Client: The target is osmotically inducible protein OsmC from the Terrabacteria group: MPTIKSVDLRHEGGMLFRADPSSRHSVSFDDRFSNQGGSPVETILAALGACSAMDVVSIAGKKRQTIEQYEVHVRGSQRDEYPQVFTEIEVTHAFVGRDLSEAAIRRCIELSATKYCPVSAMLSAGATVVHHRYQIWSLGDSPYDSQGEVITTGPYARPDILADQR

The starting minibinder is: SEEKIIEFFKNMYKKAPPNLKAFFLRFLRRQGFDELAESLLENEDEEDKDEIIEELNRFRERRR

Predicted structure:
Amino acid sequence: MPTIKSVDLRHEGGMLFRADPSSRHSVSFDDRFSNQGGSPVETILAALGACSAMDVVSIAGKKRQTIEQYEVHVRGSQRDEYPQVFTEIEVTHAFVGRDLSEAAIRRCIELSATKYCPVSAMLSAGATVVHHRYQIWSLGDSPYDSQGEVITTGPYARPDILADQR
Amino acid sequence: SEEKIIEFFKNMYKKAPPNLKAFFLRFLRRQGFDELAESLLENEDEEDKDEIIEELNRFRERRR
Repeated sequence: MPTIKSVDLRHEGGMLFRADPSSRHSVSFDDRFSNQGGSPVETILAALGACSAMDVVSIAGKKRQTIEQYEVHVRGSQRDEYPQVFTEIEVTHAFVGRDLSEAAIRRCIELSATKYCPVSAMLSAGATVVHHRYQIWSLGDSPYDSQGEVITTGPYARPDILADQR
Repeated sequence: SEEKIIEFFKNMYKKAPPNLKAFFLRFLRRQGFDELAESLLENEDEEDKDEIIEELNRFRERRR
């Protein structure tokens, strides 16, 4: 049986809307002038970050990674032409932990981006290139720091980004 | 030793990407290294410091 999720929105006046999802954790949306709620477009970025982060926390726990601080920073670029879709999004997973395995962390991000995260999959199926990156500060017996890109998903419209370019 | 840990933190901060310096300062403050965090922030250029301060404050409003 497929899972059904739903959201009802009620107009509250002006550009203000209240969204009541099936989970009953309501949120509000508004324009930047009245600013009594969030931006729909920014909420897409928040959903991508949250979906990705929840996968990573779950998988990293199974891989026994000791994460002490974790944030996901999401930045997106919209085109000038309407509809102003995101053409490029950067997702950066920032970790401080103890005796972290860089390989394990990279695998958590890869599995989210390619297998588990429906938000990443939906965005990447369209016009949006999504970069999945990380920064690790690992404390403990053999401390290190490292950063990198795990994977880029979505359309590859710029040949100079691809490793196989001449 | 604590001295080795402080030097490691200083090096980690110096190498940190600009957009993640606030993230690391939040970690230092959580671990009780408030004086180190303040010193690192004060050594930044004024323009960079203002941006980092803005980023440091973003999650504080979420307590509500």

Consultant: All structures and binding effects here are computed predictions, not laboratory measurements.

Client: What happens with F9L, A16D, R30K and E55R in the binder?

Consultant: Computed binding stays about the same, so the starting sequence remains our template. On helix 2, R30 hydrogen-bonds to target Q69, whereas K30 reaches the backbone of target E68. L9 and D16 only graze the target's L139 and W137, respectively, where their predecessors sat snugly, and R55 finds no lasting partner. Binder N19 gains a hydrogen bond to target H73, so gains may offset losses.

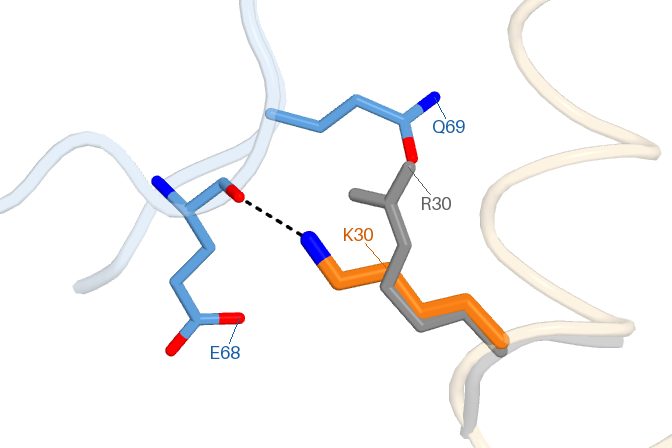
R30K beside target E68 and Q69, with the old side chain gray, the new one orange and target residues blue. Throughout, dashed lines are the polar contacts of just the one model drawn; only those that persist from model to model count as bonds in the text.

Client: What about F23L alone, on helix 2?

Consultant: It is expected to hurt badly. F23 lies against the target's Q69, Y70, E71, A94, F95, V96 and W137, and its backbone hydrogen-bonds to Q69. With leucine, the binder has no reliable placement. Leucine is still hydrophobic, but probably cannot cover these strands as a broad, flat ring does.

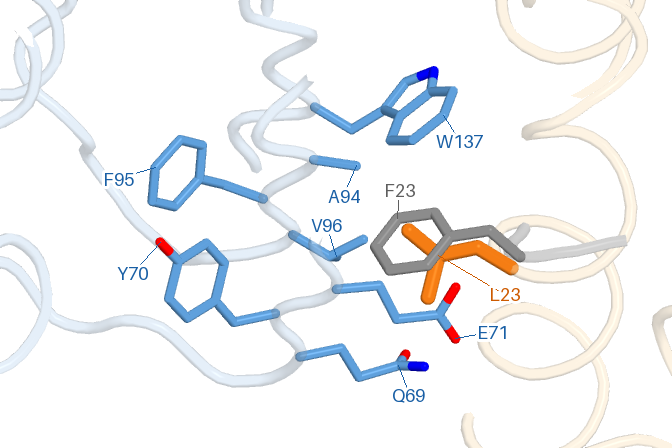
F23L among target Q69, Y70, E71, A94, F95, V96 and W137.

Client: How does the design with F8L, L20K, F27W and R30Q fare?

Consultant: It is a far poorer predicted binder. Loop residue L20 nestles among target H73, A94, Q135 and W137. K20 leaves H73 and A94, forming hydrogen bonds and a salt bridge to target D145. W27 keeps the old ring's partners, but L8 loses target L139 and Q30 loses the hydrogen bond to target Q69. Placing a charge in a hydrophobic spot may cost more than its new bonds repay, though no change is isolated here.

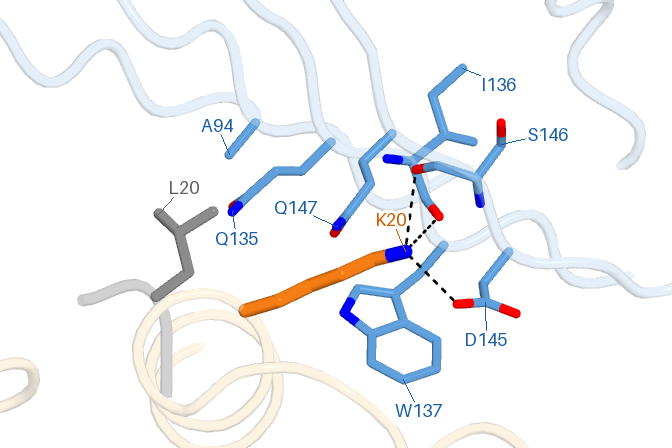
L20K with target A94, Q135, I136, W137, D145 and S146.

Client: And P17S, in the loop after helix 1?

Consultant: Computed binding goes down. P17 rests against target Q135 and W137, while serine instead hydrogen-bonds to target E71. Binder A16 also loses target W137, and binder F8 loses target L139. Proline's rigidity may hold the loop in a shape that suits this surface.

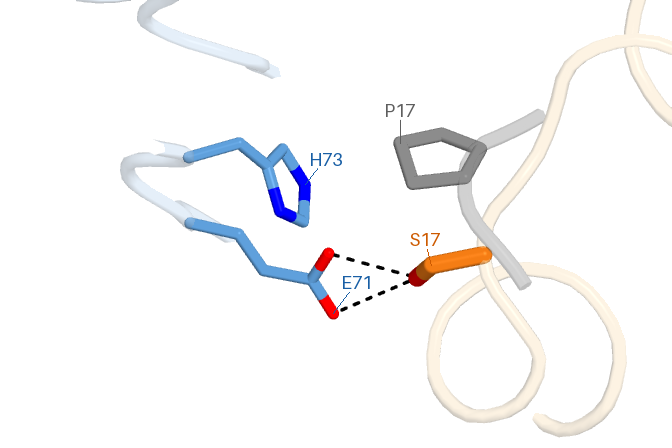
P17S near target E71 and H73, with the old binder overlaid on the new pose.

Client: What do R26S, F27R, R58F and F59W do together?

Consultant: They are expected to hurt greatly, and no credible complex emerges. In the template, R26 forms a salt bridge with target E71, F59 leans on that same glutamate, and F27 covers target Q69, V96 and L139. R58F removes a positive charge near target R75, but losing the bridge and putting arginine on a hydrophobic patch plausibly outweigh any relief.

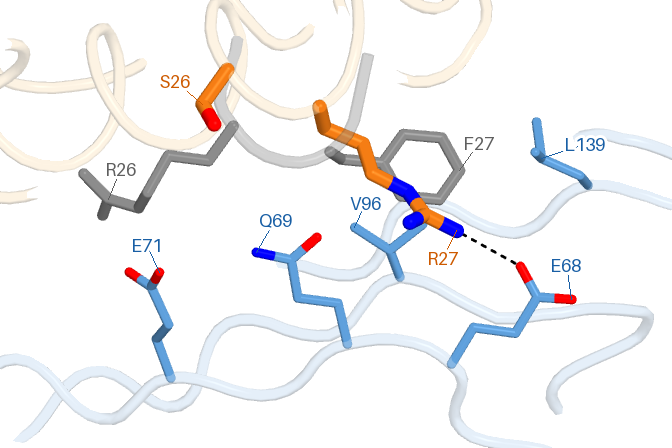
F27R and R26S with target E68, Q69, E71, V96 and L139.

Client: What if the only change is R26P?

Consultant: Computed binding drops sharply. The salt bridge to target E71 disappears, and proline makes no lasting contact in its place. Proline also lacks the backbone hydrogen that helix 2 needs, so the damage could reflect a distorted helix as well as the missing charge.

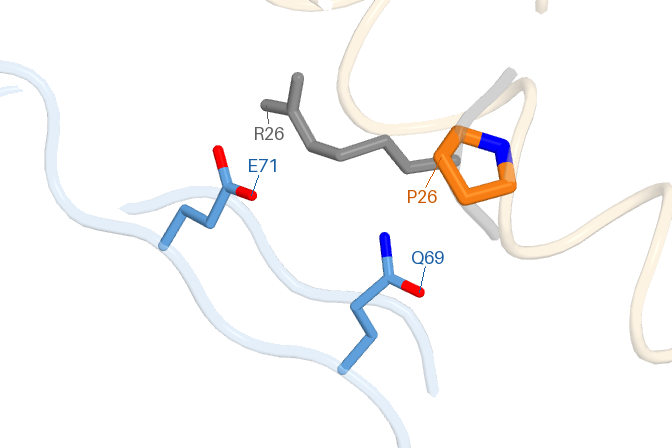
R26P beside target Q69 and E71.

Client: How about M12I, N19H, R26G and R30M?

Consultant: This is a much poorer predicted binder, with no dependable docking arrangement. The changes disturb M12, which sits on target W137 and L139, and remove the arginines that bond to target E71 and Q69. Glycine may also loosen helix 2. Every replacement of R26 so far accompanies a large loss, although the blame here cannot be divided.

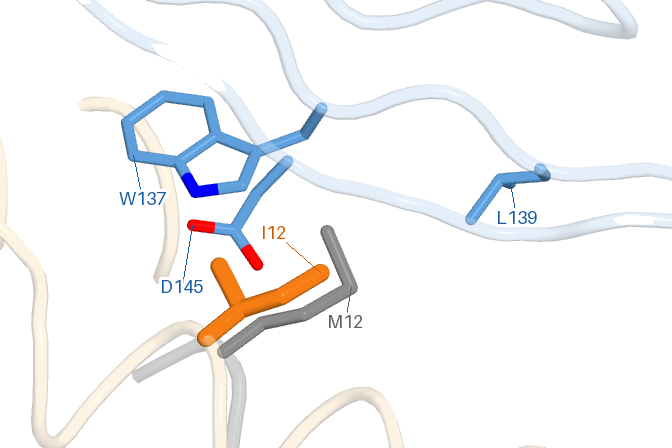
M12I with target W137, L139 and D145.

Client: What does F9L do by itself, on helix 1?

Consultant: Computed binding is essentially unchanged, and the template stays. F9 presses against target L139, while leucine only brushes it, and binder M12 picks up target Y144. The ring at position 9 appears dispensable in this setting, consistent with the first design.

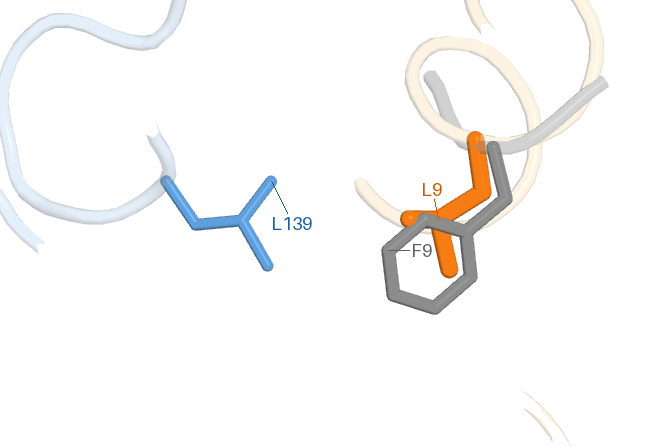
F9L beside target L139.

Client: And M12F, on the same helix?

Consultant: It is expected to help, and this design becomes the template. M12 touches target W137 and L139, whereas F12 meets target Q135, W137 and D145. Binder F9 now reaches W137 too, and binder N19 hydrogen-bonds to target H73, although the salt bridge from binder K15 to D145 is lost. A rigid aromatic ring may fit beside the target's tryptophan better than flexible methionine does.

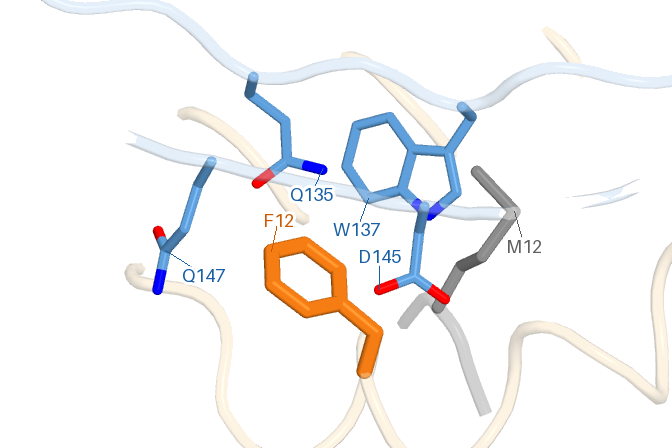
M12F near target Q135, W137, D145 and Q147, with the old binder overlaid on the new pose.

Client: From that template, what comes of F9I, F12L, F23L and F27L?

Consultant: Computed binding falls steeply, leaving the binder's position uncertain. These phenylalanines on helices 1 and 2 cover the target's A94, V96, W137 and L139, and each gives way to a smaller aliphatic side chain. F23L was very damaging alone and could account for the result, so we learn little about the others.

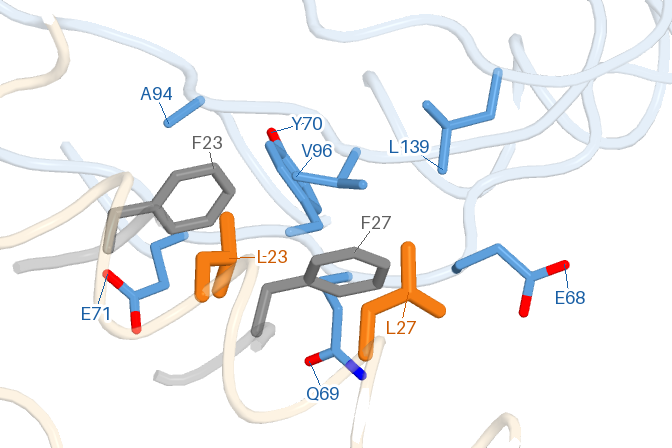
F23L and F27L with target Q69, Y70, E71, A94, V96 and L139.

Client: What about N19L, F27L, E55T and F59I?

Consultant: The design is a far poorer predicted binder, without a trustworthy bound structure. Leucine cannot reproduce N19's side-chain hydrogen bonding at target H73, and threonine cannot keep the salt bridge that E55 makes with target R75 in this template. The rings at binder positions 27 and 59 also go. Keeping F23 is evidently insufficient when so much around it changes.

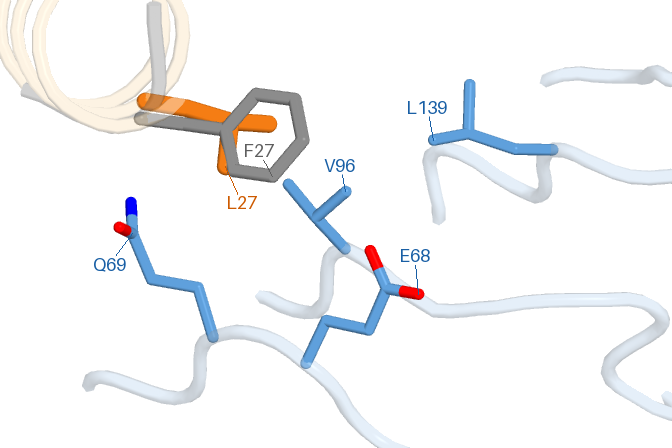
F27L near target E68, Q69, V96 and L139, with the variant overlaid on the earlier pose.

Client: How does F27Y fare on its own?

Consultant: Computed binding holds about level, so the template keeps F27. Tyrosine preserves the ring's contacts with target Q69, V96 and L139 and adds a hydrogen bond to target E68. That bond may merely replace ones both groups would otherwise make with water.

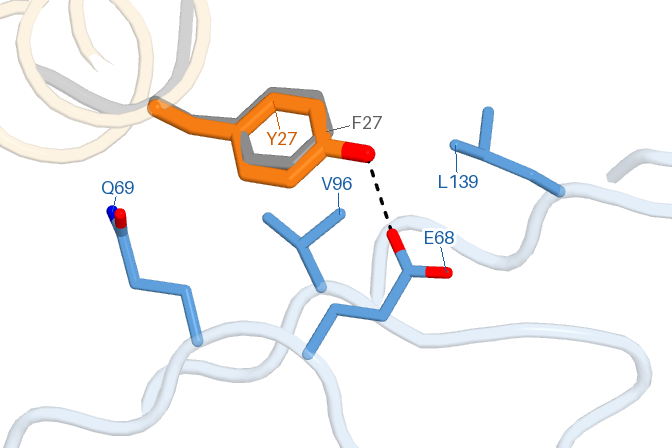
F27Y with target E68, Q69, V96 and L139.

Client: And E2Y, I5L, E55D and F59L?

Consultant: Together they are expected to hurt. On helix 4, the shorter D55 loses the salt bridge to target R75, and L59 scarcely reaches target E71, where F59 rested. Neither Y2 nor L5, on helix 1, engages the target consistently. Lost reach from helix 4 is a reasonable explanation, though binder N19 also lets go of target H73.

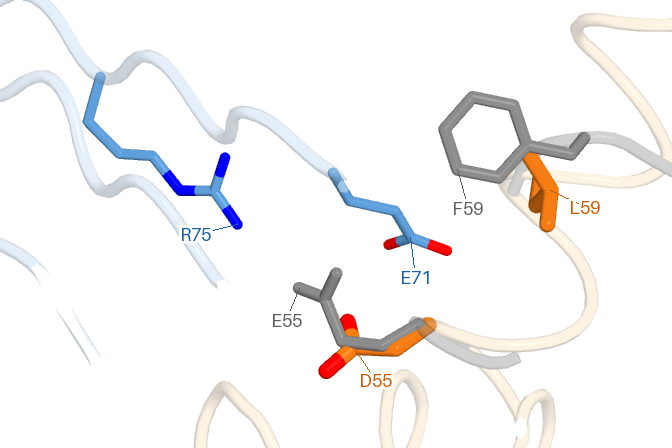
F59L and E55D beside target E71 and R75.

Client: What happens with F23R?

Consultant: Computed binding plunges, and no convincing placement remains. Arginine might seem able to pair with target E71, but the phenylalanine it replaces also covers the target's hydrophobic A94, V96 and W137. A flexible, charged side chain is probably a poor substitute there.

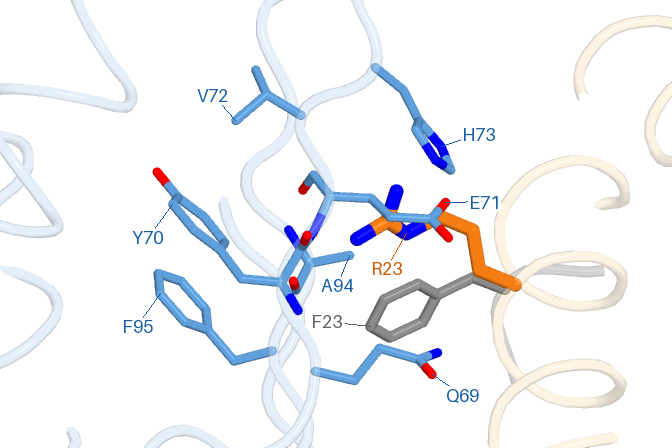
F23R near target Q69, Y70, E71, H73 and A94, with the variant overlaid on the earlier pose.

Client: What about F8T, K15R, F24L and F27Y?

Consultant: This is a better predicted binder, and all four changes enter the template. On helix 1, R15 forms a salt bridge with target D145, where K15 had no stable partner. Y27 hydrogen-bonds to target E68 and, through its backbone, to target Q69. The smaller T8 and L24 retain target P143 and W137, respectively, while binder F12 spreads onto target S138, L139 and Y144, perhaps using the freed space. F27Y was neutral alone, so the gain seems to need some of the other changes.

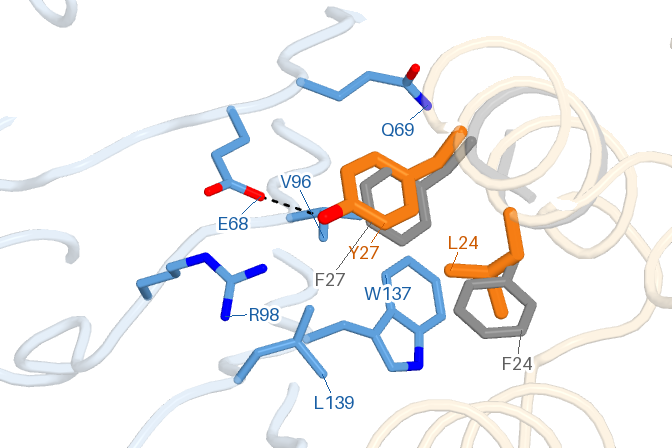
F27Y and F24L with target E68, Q69, V96, W137 and L139.

Client: How do F9M, F12M, A16V and F23W fare on that template?

Consultant: They are expected to hurt severely, and the complex is no longer well defined. Methionines replace F9, which lies on target V96 and L139, and the broadly engaged F12. Valine adds bulk where A16 meets target W137. Tryptophan may be too large for F23's site, but the accompanying changes prevent a firm conclusion.

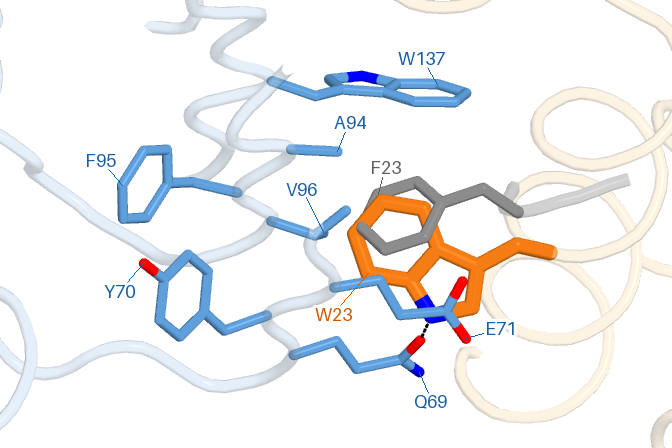
F23W among target Q69, Y70, E71, A94, F95, V96 and W137.

Client: And E54A, on helix 4?

Consultant: Computed binding is about the same, and the template keeps E54. Neither glutamate nor alanine has a persistent target contact here, which probably explains the indifference.

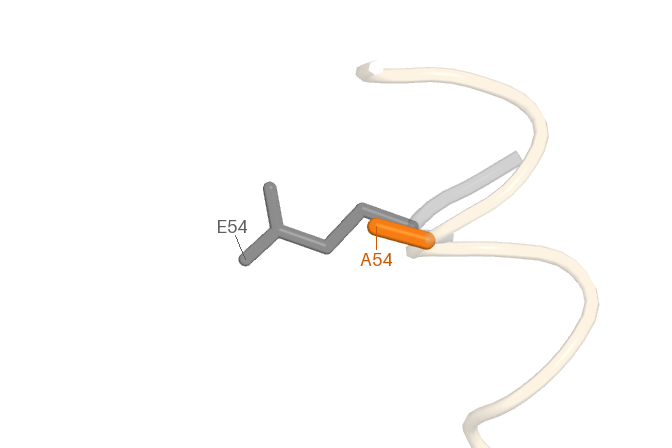
E54A, with no target residue near enough to be drawn.

Client: Which design is best overall?

Consultant: The one carrying F8T, M12F, K15R, F24L and F27Y. It is a far better predicted binder than the start, with a confidently modelled interface: SEEKIIETFKNFYKRAPPNLKAFLLRYLRRQGFDELAESLLENEDEEDKDEIIEELNRFRERRR

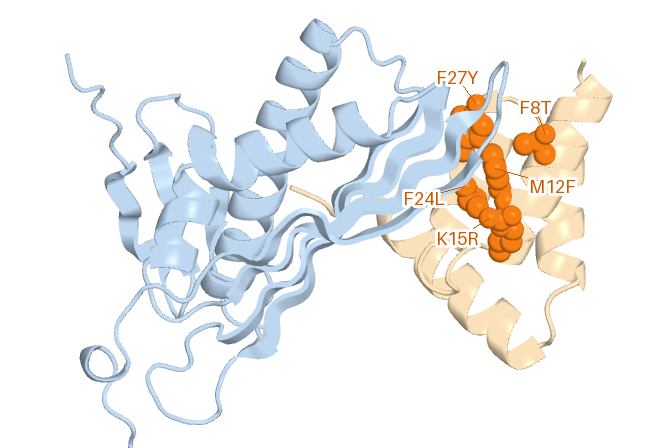
The final complex, with the target pale blue, the binder pale orange and side chains that differ from the start as orange spheres.

Client: So what does this target want from a binder?

Consultant: The predictions favor aromatic and hydrophobic cover over the target's strands, around A94, V96, W137 and L139. The clearest preference is phenylalanine at binder position 23, where leucine and arginine each cause a large computed loss. Phenylalanine is also favored over methionine at 12, and either phenylalanine or tyrosine suits 27. In the binder's loop, the predictions support proline at 17 and, less directly, leucine at 20.

Around that core, the favored design pairs binder R26 with target E71, binder R15 with target D145 and binder R30 with target Q69, while binder F59 rests on E71. Binder positions 9 and 54 appear tolerant, and smaller residues fit at 8 and 24 in the combination seen here. The predictions argue against charges in the hydrophobic core, proline within helix 2 and shrinking the central rings, and they suggest that an extra hydrogen bond alone need not improve binding.